Fitting a helical minibinder to a YlxR domain

This site posed a problem of mixed chemistry: a binder had to cover nonpolar side chains while accommodating the charges and exposed backbone beside them. The target was a YlxR domain-containing protein from unclassified Candidatus Peregrinibacteria. Its site included Met1, Val2, Leu36, Val37 and Lys38 in loops, Pro15 in a strand, and Leu17, Glu18 and Thr91 in helices.

Target sequence: MVSLRTCIGCRQKFPQLELLKITRLKNQTIKIIFPLVKEMGESGRSVYLCPKTGCFDKCFKRKGKDGVEYGLKVKVDDKTRNSILEKIDKTEN

Starting binder, 94 residues: MSMFKRLDRFIDNIMEKLGFDRGSRRSRRELRRAAERLKRVRRDADEIERAADEFMRVARRNARELGEDEDFLDWLRDVEAYFYYLIERYRRSQ

The binder faced the target with helices 1 and 4. Every structure and every verdict on binding here came from computation, with no experiment behind it. At each step, a script edited the incumbent, the best design so far, and the variant was compared with it.

Step 1. Y82H was predicted to bind worse than the starting design, which remained the incumbent. On helix 4, Tyr82 had covered the target's Pro15, Leu17 and Glu18 and hydrogen-bonded to Glu18. The histidine variant had no reliable pose. Its smaller, more polar ring probably could not combine nonpolar coverage with the reach of the tyrosine hydroxyl.

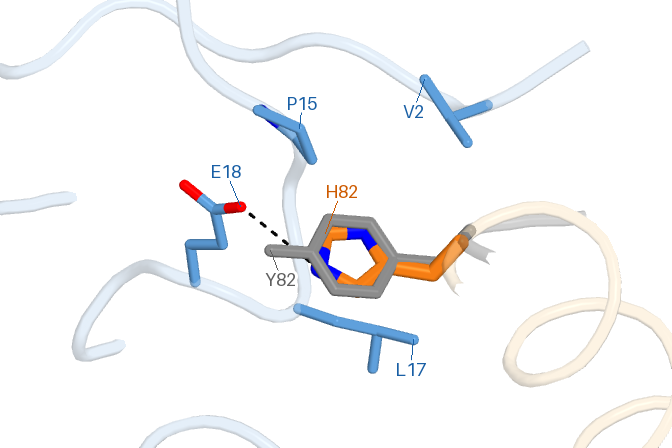
Y82H beside target Val2, Pro15, Leu17 and Glu18, with the old side chain gray, the new one orange and target residues blue. Dashes in these pictures mark polar contacts in a single prediction; the text follows the consensus of the predictions, so the two can differ.

Step 2. F10T + E70D + A81S outperformed the starting design in silico and became the incumbent. On helix 1, Phe10 had lain against target Leu17 and Leu36, whereas Thr10 only grazed Leu36. On helix 4, Ser81 settled against target Val2, which alanine had merely brushed, and position 70 made no lasting contact either way. The large ring was apparently dispensable, but no single edit could be credited.

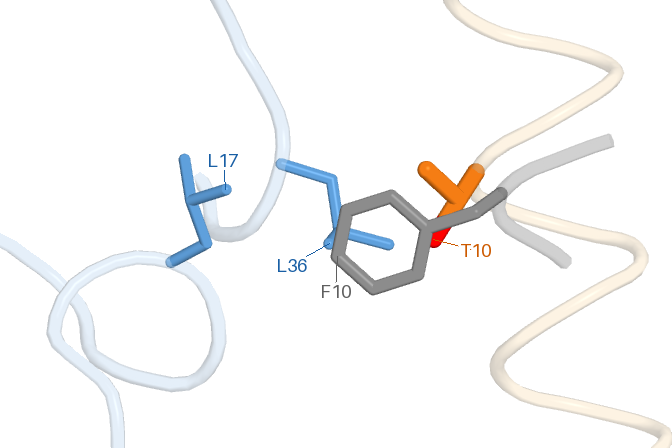
F10T with target Leu17 and Leu36.

Step 3. Y84K left predicted binding about the same and was not kept. Neither side chain at this helix 4 position held a contact with the target, which may explain the tolerance. Elsewhere, binder Thr10 moved against target Leu36, and binder Lys17 and Trp75 gained backbone hydrogen bonds, without a net benefit.

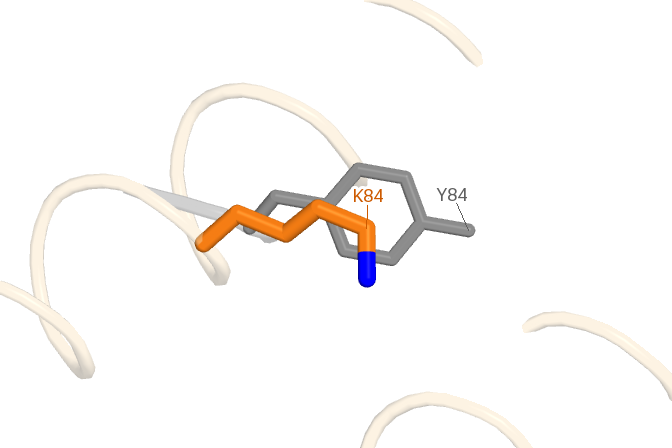
Y84K, with no target residue near enough to draw.

Step 4. S81P + Y82F was predicted to bind far worse and was discarded. Ser81 had touched target Val2, while Tyr82 had spanned Val2, Pro15, Leu17, Glu18 and Leu36. The variant could not be placed with confidence. Proline tends to disrupt a helix, and phenylalanine lacks the hydroxyl that had bonded to Glu18, so either edit could have been responsible.

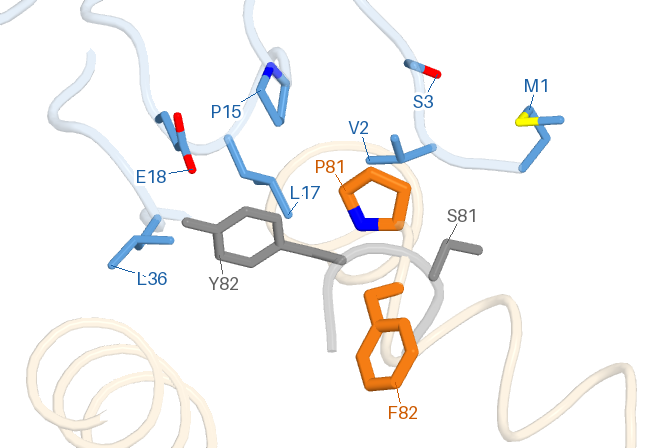
S81P + Y82F laid onto the earlier design's pose, near target Val2, Pro15, Leu17, Glu18 and Leu36.

Step 5. D71E + Y85S underperformed badly in silico, and the incumbent stood. On helix 4, Asp71 had only skimmed target Lys38, but Tyr85 had rested on Val2 and Pro15. No dependable pose emerged. Shrinking a broad ring to serine seemed a likelier cause than lengthening a peripheral acid, although the pair did not separate them.

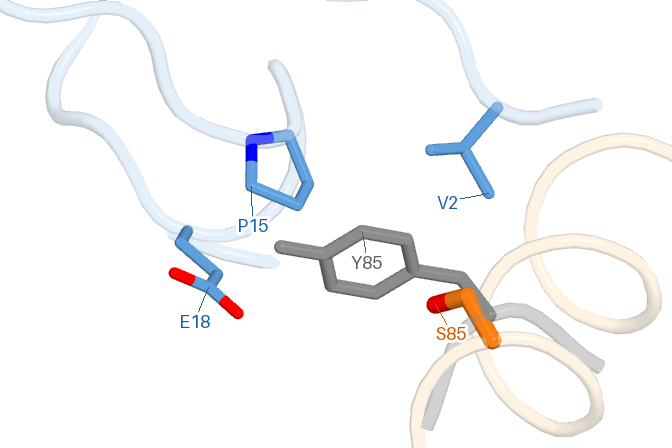
Y85S with target Val2, Pro15 and Glu18.

Step 6. K17Q + W75Y was predicted to bind better, and both edits were carried forward. On helix 4, Trp75 had leaned on target Lys38; Tyr75 lay against both Val37 and Lys38 and hydrogen-bonded to the Leu36 backbone. On helix 1, Gln17 lost lysine's faint contact with Val37 and Lys38. Tyrosine plausibly fitted this loop better, though removing a positive charge near Lys38 may also have helped.

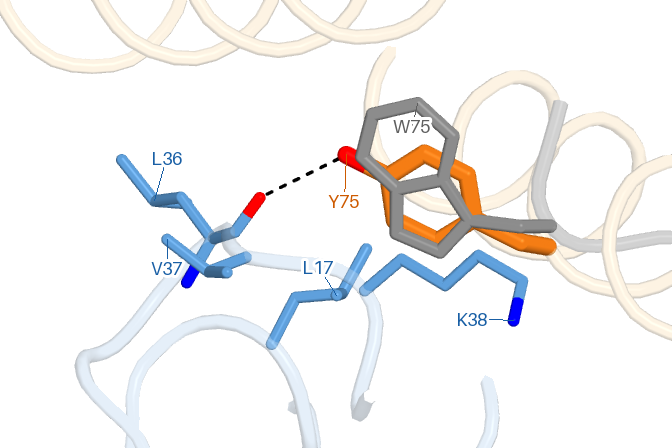
W75Y with target Leu17, Leu36, Val37 and Lys38.

Step 7. With Y85N, predicted binding fell steeply, and the edit was dropped. Tyr85 had covered target Val2 and Pro15, and the asparagine variant had no trustworthy pose. This lone edit isolated the position's importance. A short polar amide was presumably a poor substitute for a ring against these nonpolar side chains.

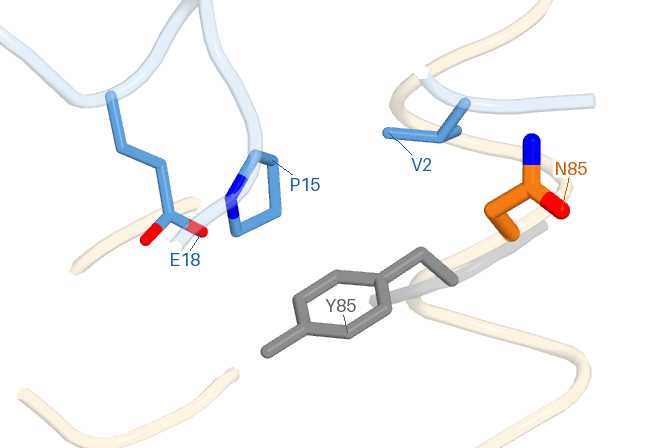
Y85N with target Val2, Pro15 and Glu18.

Step 8. K5L + Y75V + Y85D greatly underperformed the incumbent in silico and was set aside. Lys5 on helix 1 had made no stable contact, but the other edits removed the rings lying on target Val37 and Lys38 and on Val2 and Pro15. The pose became uncertain. Valine offered no hydroxyl for the Leu36 backbone, and aspartate brought charge to a nonpolar patch; either might have sufficed.

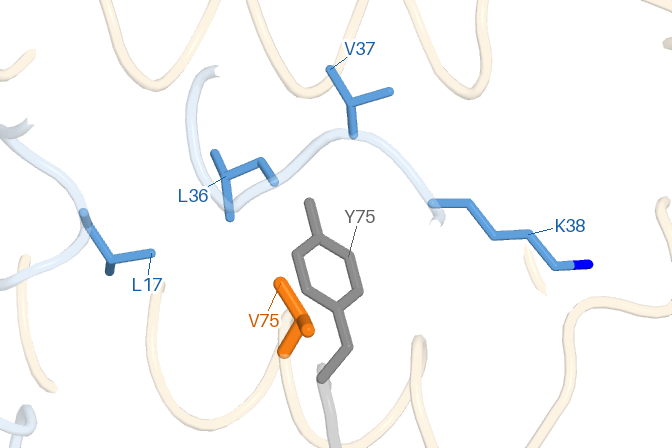
Y75V with target Leu17, Leu36, Val37 and Lys38.

Step 9. D71E + V79L was predicted to bind about as well as the incumbent, which stayed. The longer Glu71 formed a salt bridge with target Lys38, and Leu79 on helix 4 pressed against target Leu17, which valine had scarcely reached. However, binder Ser81 and Tyr82 lost Val2, perhaps cancelling those gains. The tolerance of Glu71 also pointed to Y85S as the problem in step 5.

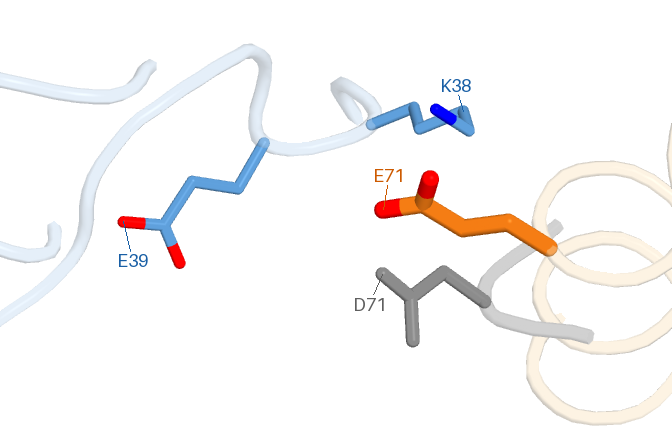
D71E with target Lys38 and Glu39.

Step 10. R6K + G23A outperformed the incumbent in silico and replaced it. Lys6 on helix 1 kept arginine's salt bridge to target Glu18, and loop position 23 stayed clear of the target. Elsewhere, binder Thr10 closed onto Leu36, and Gln17 hydrogen-bonded to the backbone of Leu36 and Lys38, while Asn13 lost its bond to Leu36. Helix 1 may have reseated, but the edited residues' own contacts did not explain the gain.

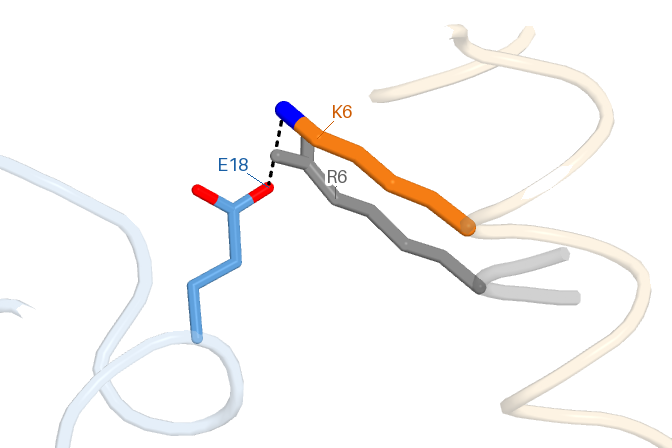
R6K with target Glu18.

Step 11. Q17N + V79I made no clear difference in silico and was not adopted. The shorter Asn17 lost glutamine's hydrogen bonds to the target backbone, while binder Asn13 regained its bond to Leu36, possibly in compensation. Ile79, like valine, hardly reached target Leu17. The Gln17 bonds therefore appeared replaceable.

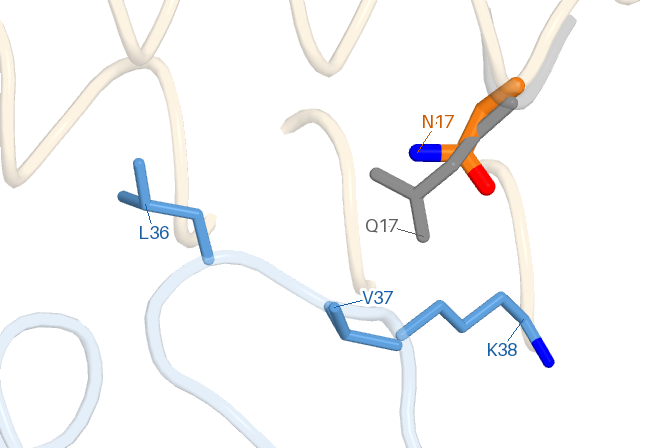
Q17N with target Leu36, Val37 and Lys38.

Step 12. Y75D + V79I + Y85I was predicted to bind much worse, leaving the incumbent in place. The variant had no credible pose. Since Ile79 had just been tolerated, suspicion fell on the lost tyrosines. Aspartate probably could not cover target Val37 and Lys38, and isoleucine, though nonpolar, lacked the flat face that Tyr85 had offered Val2 and Pro15.

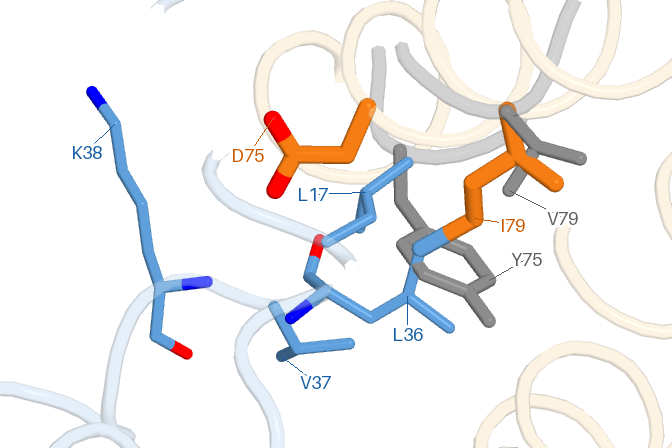
Y75D + V79I with target Leu17, Leu36, Val37 and Lys38.

Step 13. Q17L + Y85L underperformed by a wide margin in silico and was rejected. Leu85 still touched target Pro15 but no longer Val2. Binder Leu17 lost the backbone hydrogen bonds, and Asn13 again picked up Leu36. A similar exchange had been harmless in step 11, suggesting that incomplete coverage at position 85 mattered, though a cost from leucine at 17 was not excluded.

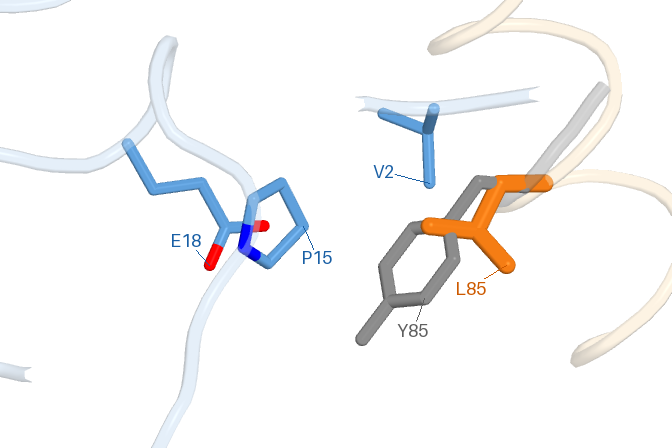
Y85L with target Val2, Pro15 and Glu18.

Step 14. For T10F + Q17L + S81D, the prediction was far worse binding, and none of the edits was kept. Phe10 regained target Leu17, and Asp81 traded Val2 for contact with Met1 and a hydrogen bond to its backbone. Binder Leu17 held no contact. Although binder Arg9 gained Leu36, Asn13 and Tyr82 lost it, and Tyr75 lost Val37. The added bulk may have displaced the binder from this loop.

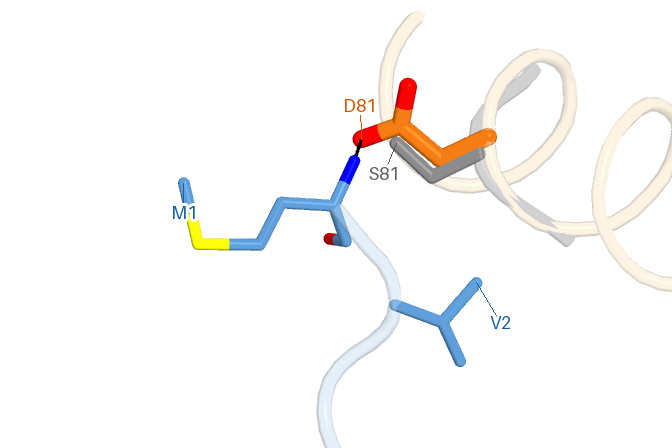
S81D with target Met1 and Val2.

Step 15. D71P + F72L + L86Y, all on helix 4, heavily underperformed in silico and was abandoned. Pro71 still grazed target Lys38, Leu72 lay against it as phenylalanine had, and Tyr86 gained packing and a hydrogen bond with Glu18. These contacts did not account for the decline. Helix strain from proline, or poorer internal packing, was a possible cause.

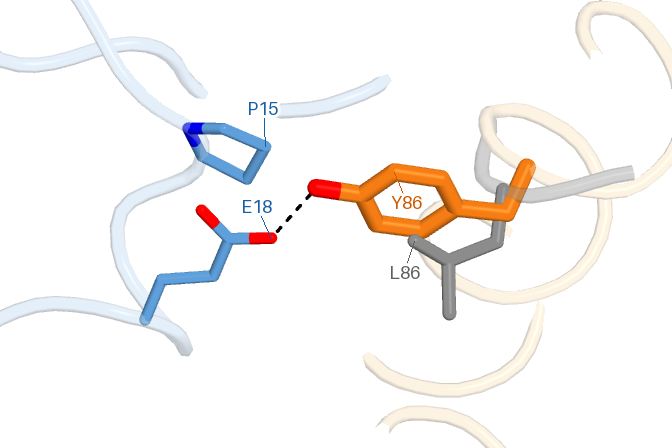
L86Y with target Pro15 and Glu18.

Step 16. V79D + Y85F was predicted to bind far worse, so the incumbent was retained. No convincing pose was found. Phenylalanine preserved the ring that had faced target Val2 and Pro15 but removed its hydroxyl, while aspartate put a charge near target Leu17. Burying that charge could have been costly by itself, so the need for the Tyr85 hydroxyl remained unsettled.

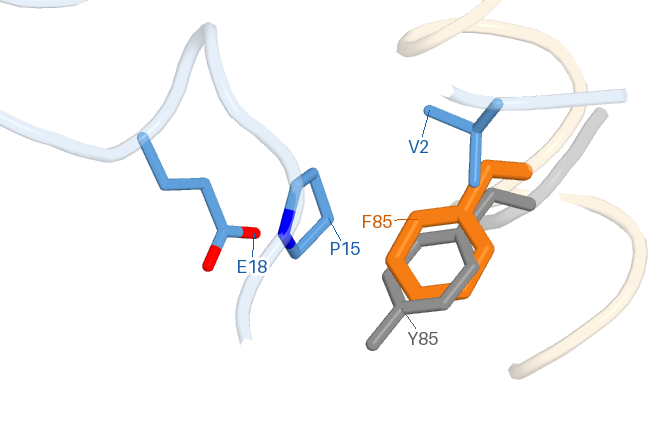
Y85F laid onto the earlier design's pose, near target Val2, Pro15 and Glu18.

Step 17. N13V was predicted to bind better and gave a new incumbent. On helix 1, Asn13 had touched target Leu36; Val13 nestled against both Leu36 and Val37. Binder Arg9 also gained Leu36, while Gln17 lost its hydrogen bond to that residue. The benefit belonged to this lone edit, and probably came from matching a compact nonpolar side chain to the loop's aliphatic surface.

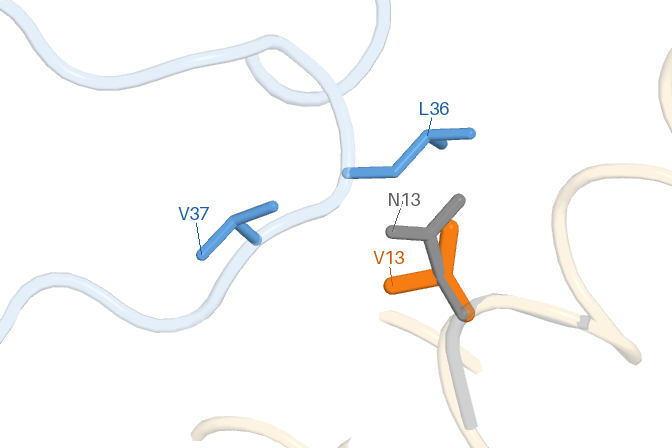
N13V with target Leu36 and Val37.

Step 18. Y75N + S81K + Y85A severely underperformed in silico and was not carried forward. The edits removed Tyr75 from target Leu36, Val37 and Lys38, took Tyr85 off Val2 and Pro15, and put a long cation in place of the serine beside Val2. The binder could not be positioned reliably, consistent with earlier losses of these rings.

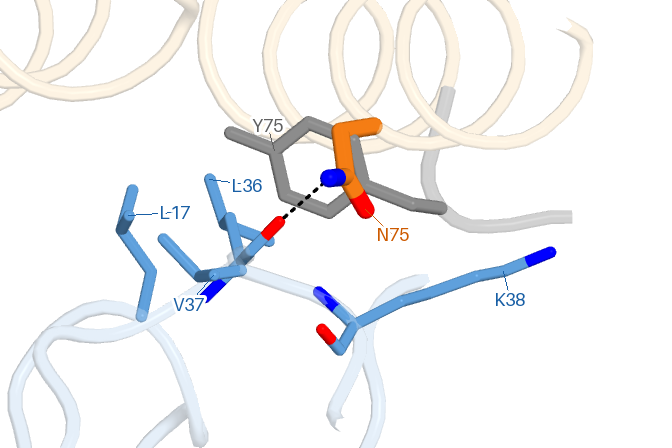
Y75N with target Leu17, Leu36, Val37 and Lys38.

Step 19. Q17D + Y82L was predicted to bind much worse, and the incumbent held. Leu82 kept target Pro15, Leu17 and Glu18, but lost Val2, Leu36 and the hydrogen bond to Glu18. Binder Asp17 gave up Val37 and the Lys38 backbone, and Val13 also slipped off Val37. Both helices lost contacts, so both edits may have contributed.

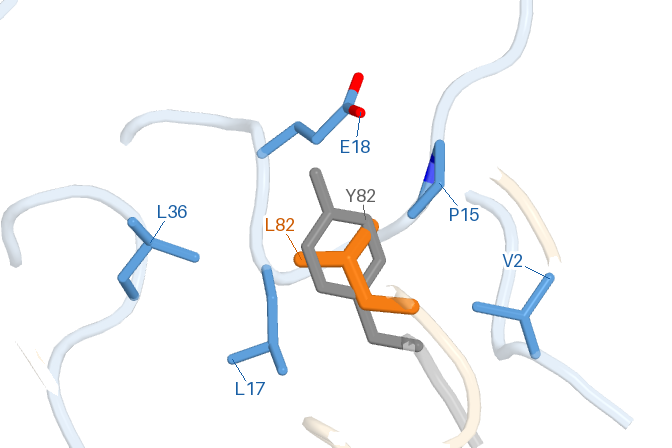
Y82L with target Val2, Pro15, Leu17, Glu18 and Leu36.

The best design overall came from step 17 and carried R6K + F10T + N13V + K17Q + G23A + E70D + W75Y + A81S. It had a confidently modelled interface and was predicted to bind far better than the start.

Final binder: MSMFKKLDRTIDVIMEQLGFDRASRRSRRELRRAAERLKRVRRDADEIERAADEFMRVARRNARELGEDDDFLDYLRDVESYFYYLIERYRRSQ

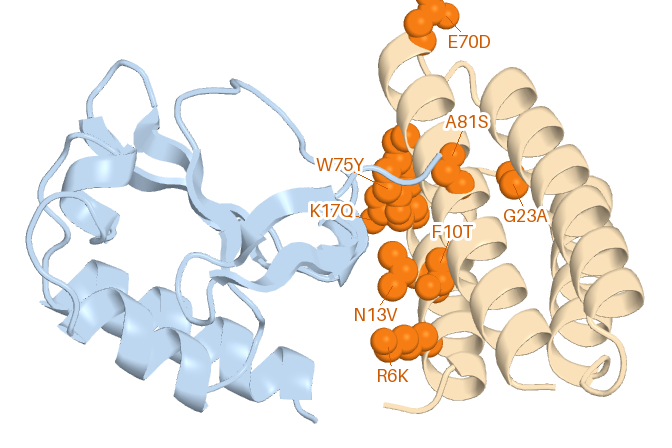
The final complex, with the target pale blue, the binder pale orange and side chains that differ from the start as orange spheres.

For this target, the predictions favored tyrosines along binder helix 4. Tyr82 spanned the nonpolar patch around target Pro15 and Leu17 and bonded to Glu18, Tyr85 covered Val2 and Pro15, and Tyr75 lay along Leu36 to Lys38 with a backbone hydrogen bond. Single edits supported the need for Tyr82 and Tyr85, whereas Tyr75 was only ever changed alongside other residues. A small Ser81 beside Val2 and Phe72 against Lys38 completed this face.

On helix 1, the predictions favored a positive charge at position 6 for target Glu18 and compact side chains against the Leu36 loop, with threonine at 10 and, most clearly, valine at 13. Arg9 touched Leu36 and bonded to the Thr91 backbone, though it was never varied, and a neutral amide suited position 17. The predictions argued against replacing the interface tyrosines and, less certainly, against proline in helix 4 or aspartate at 17, 79 or 81. An extra salt bridge or hydrogen bond did not by itself guarantee better predicted binding.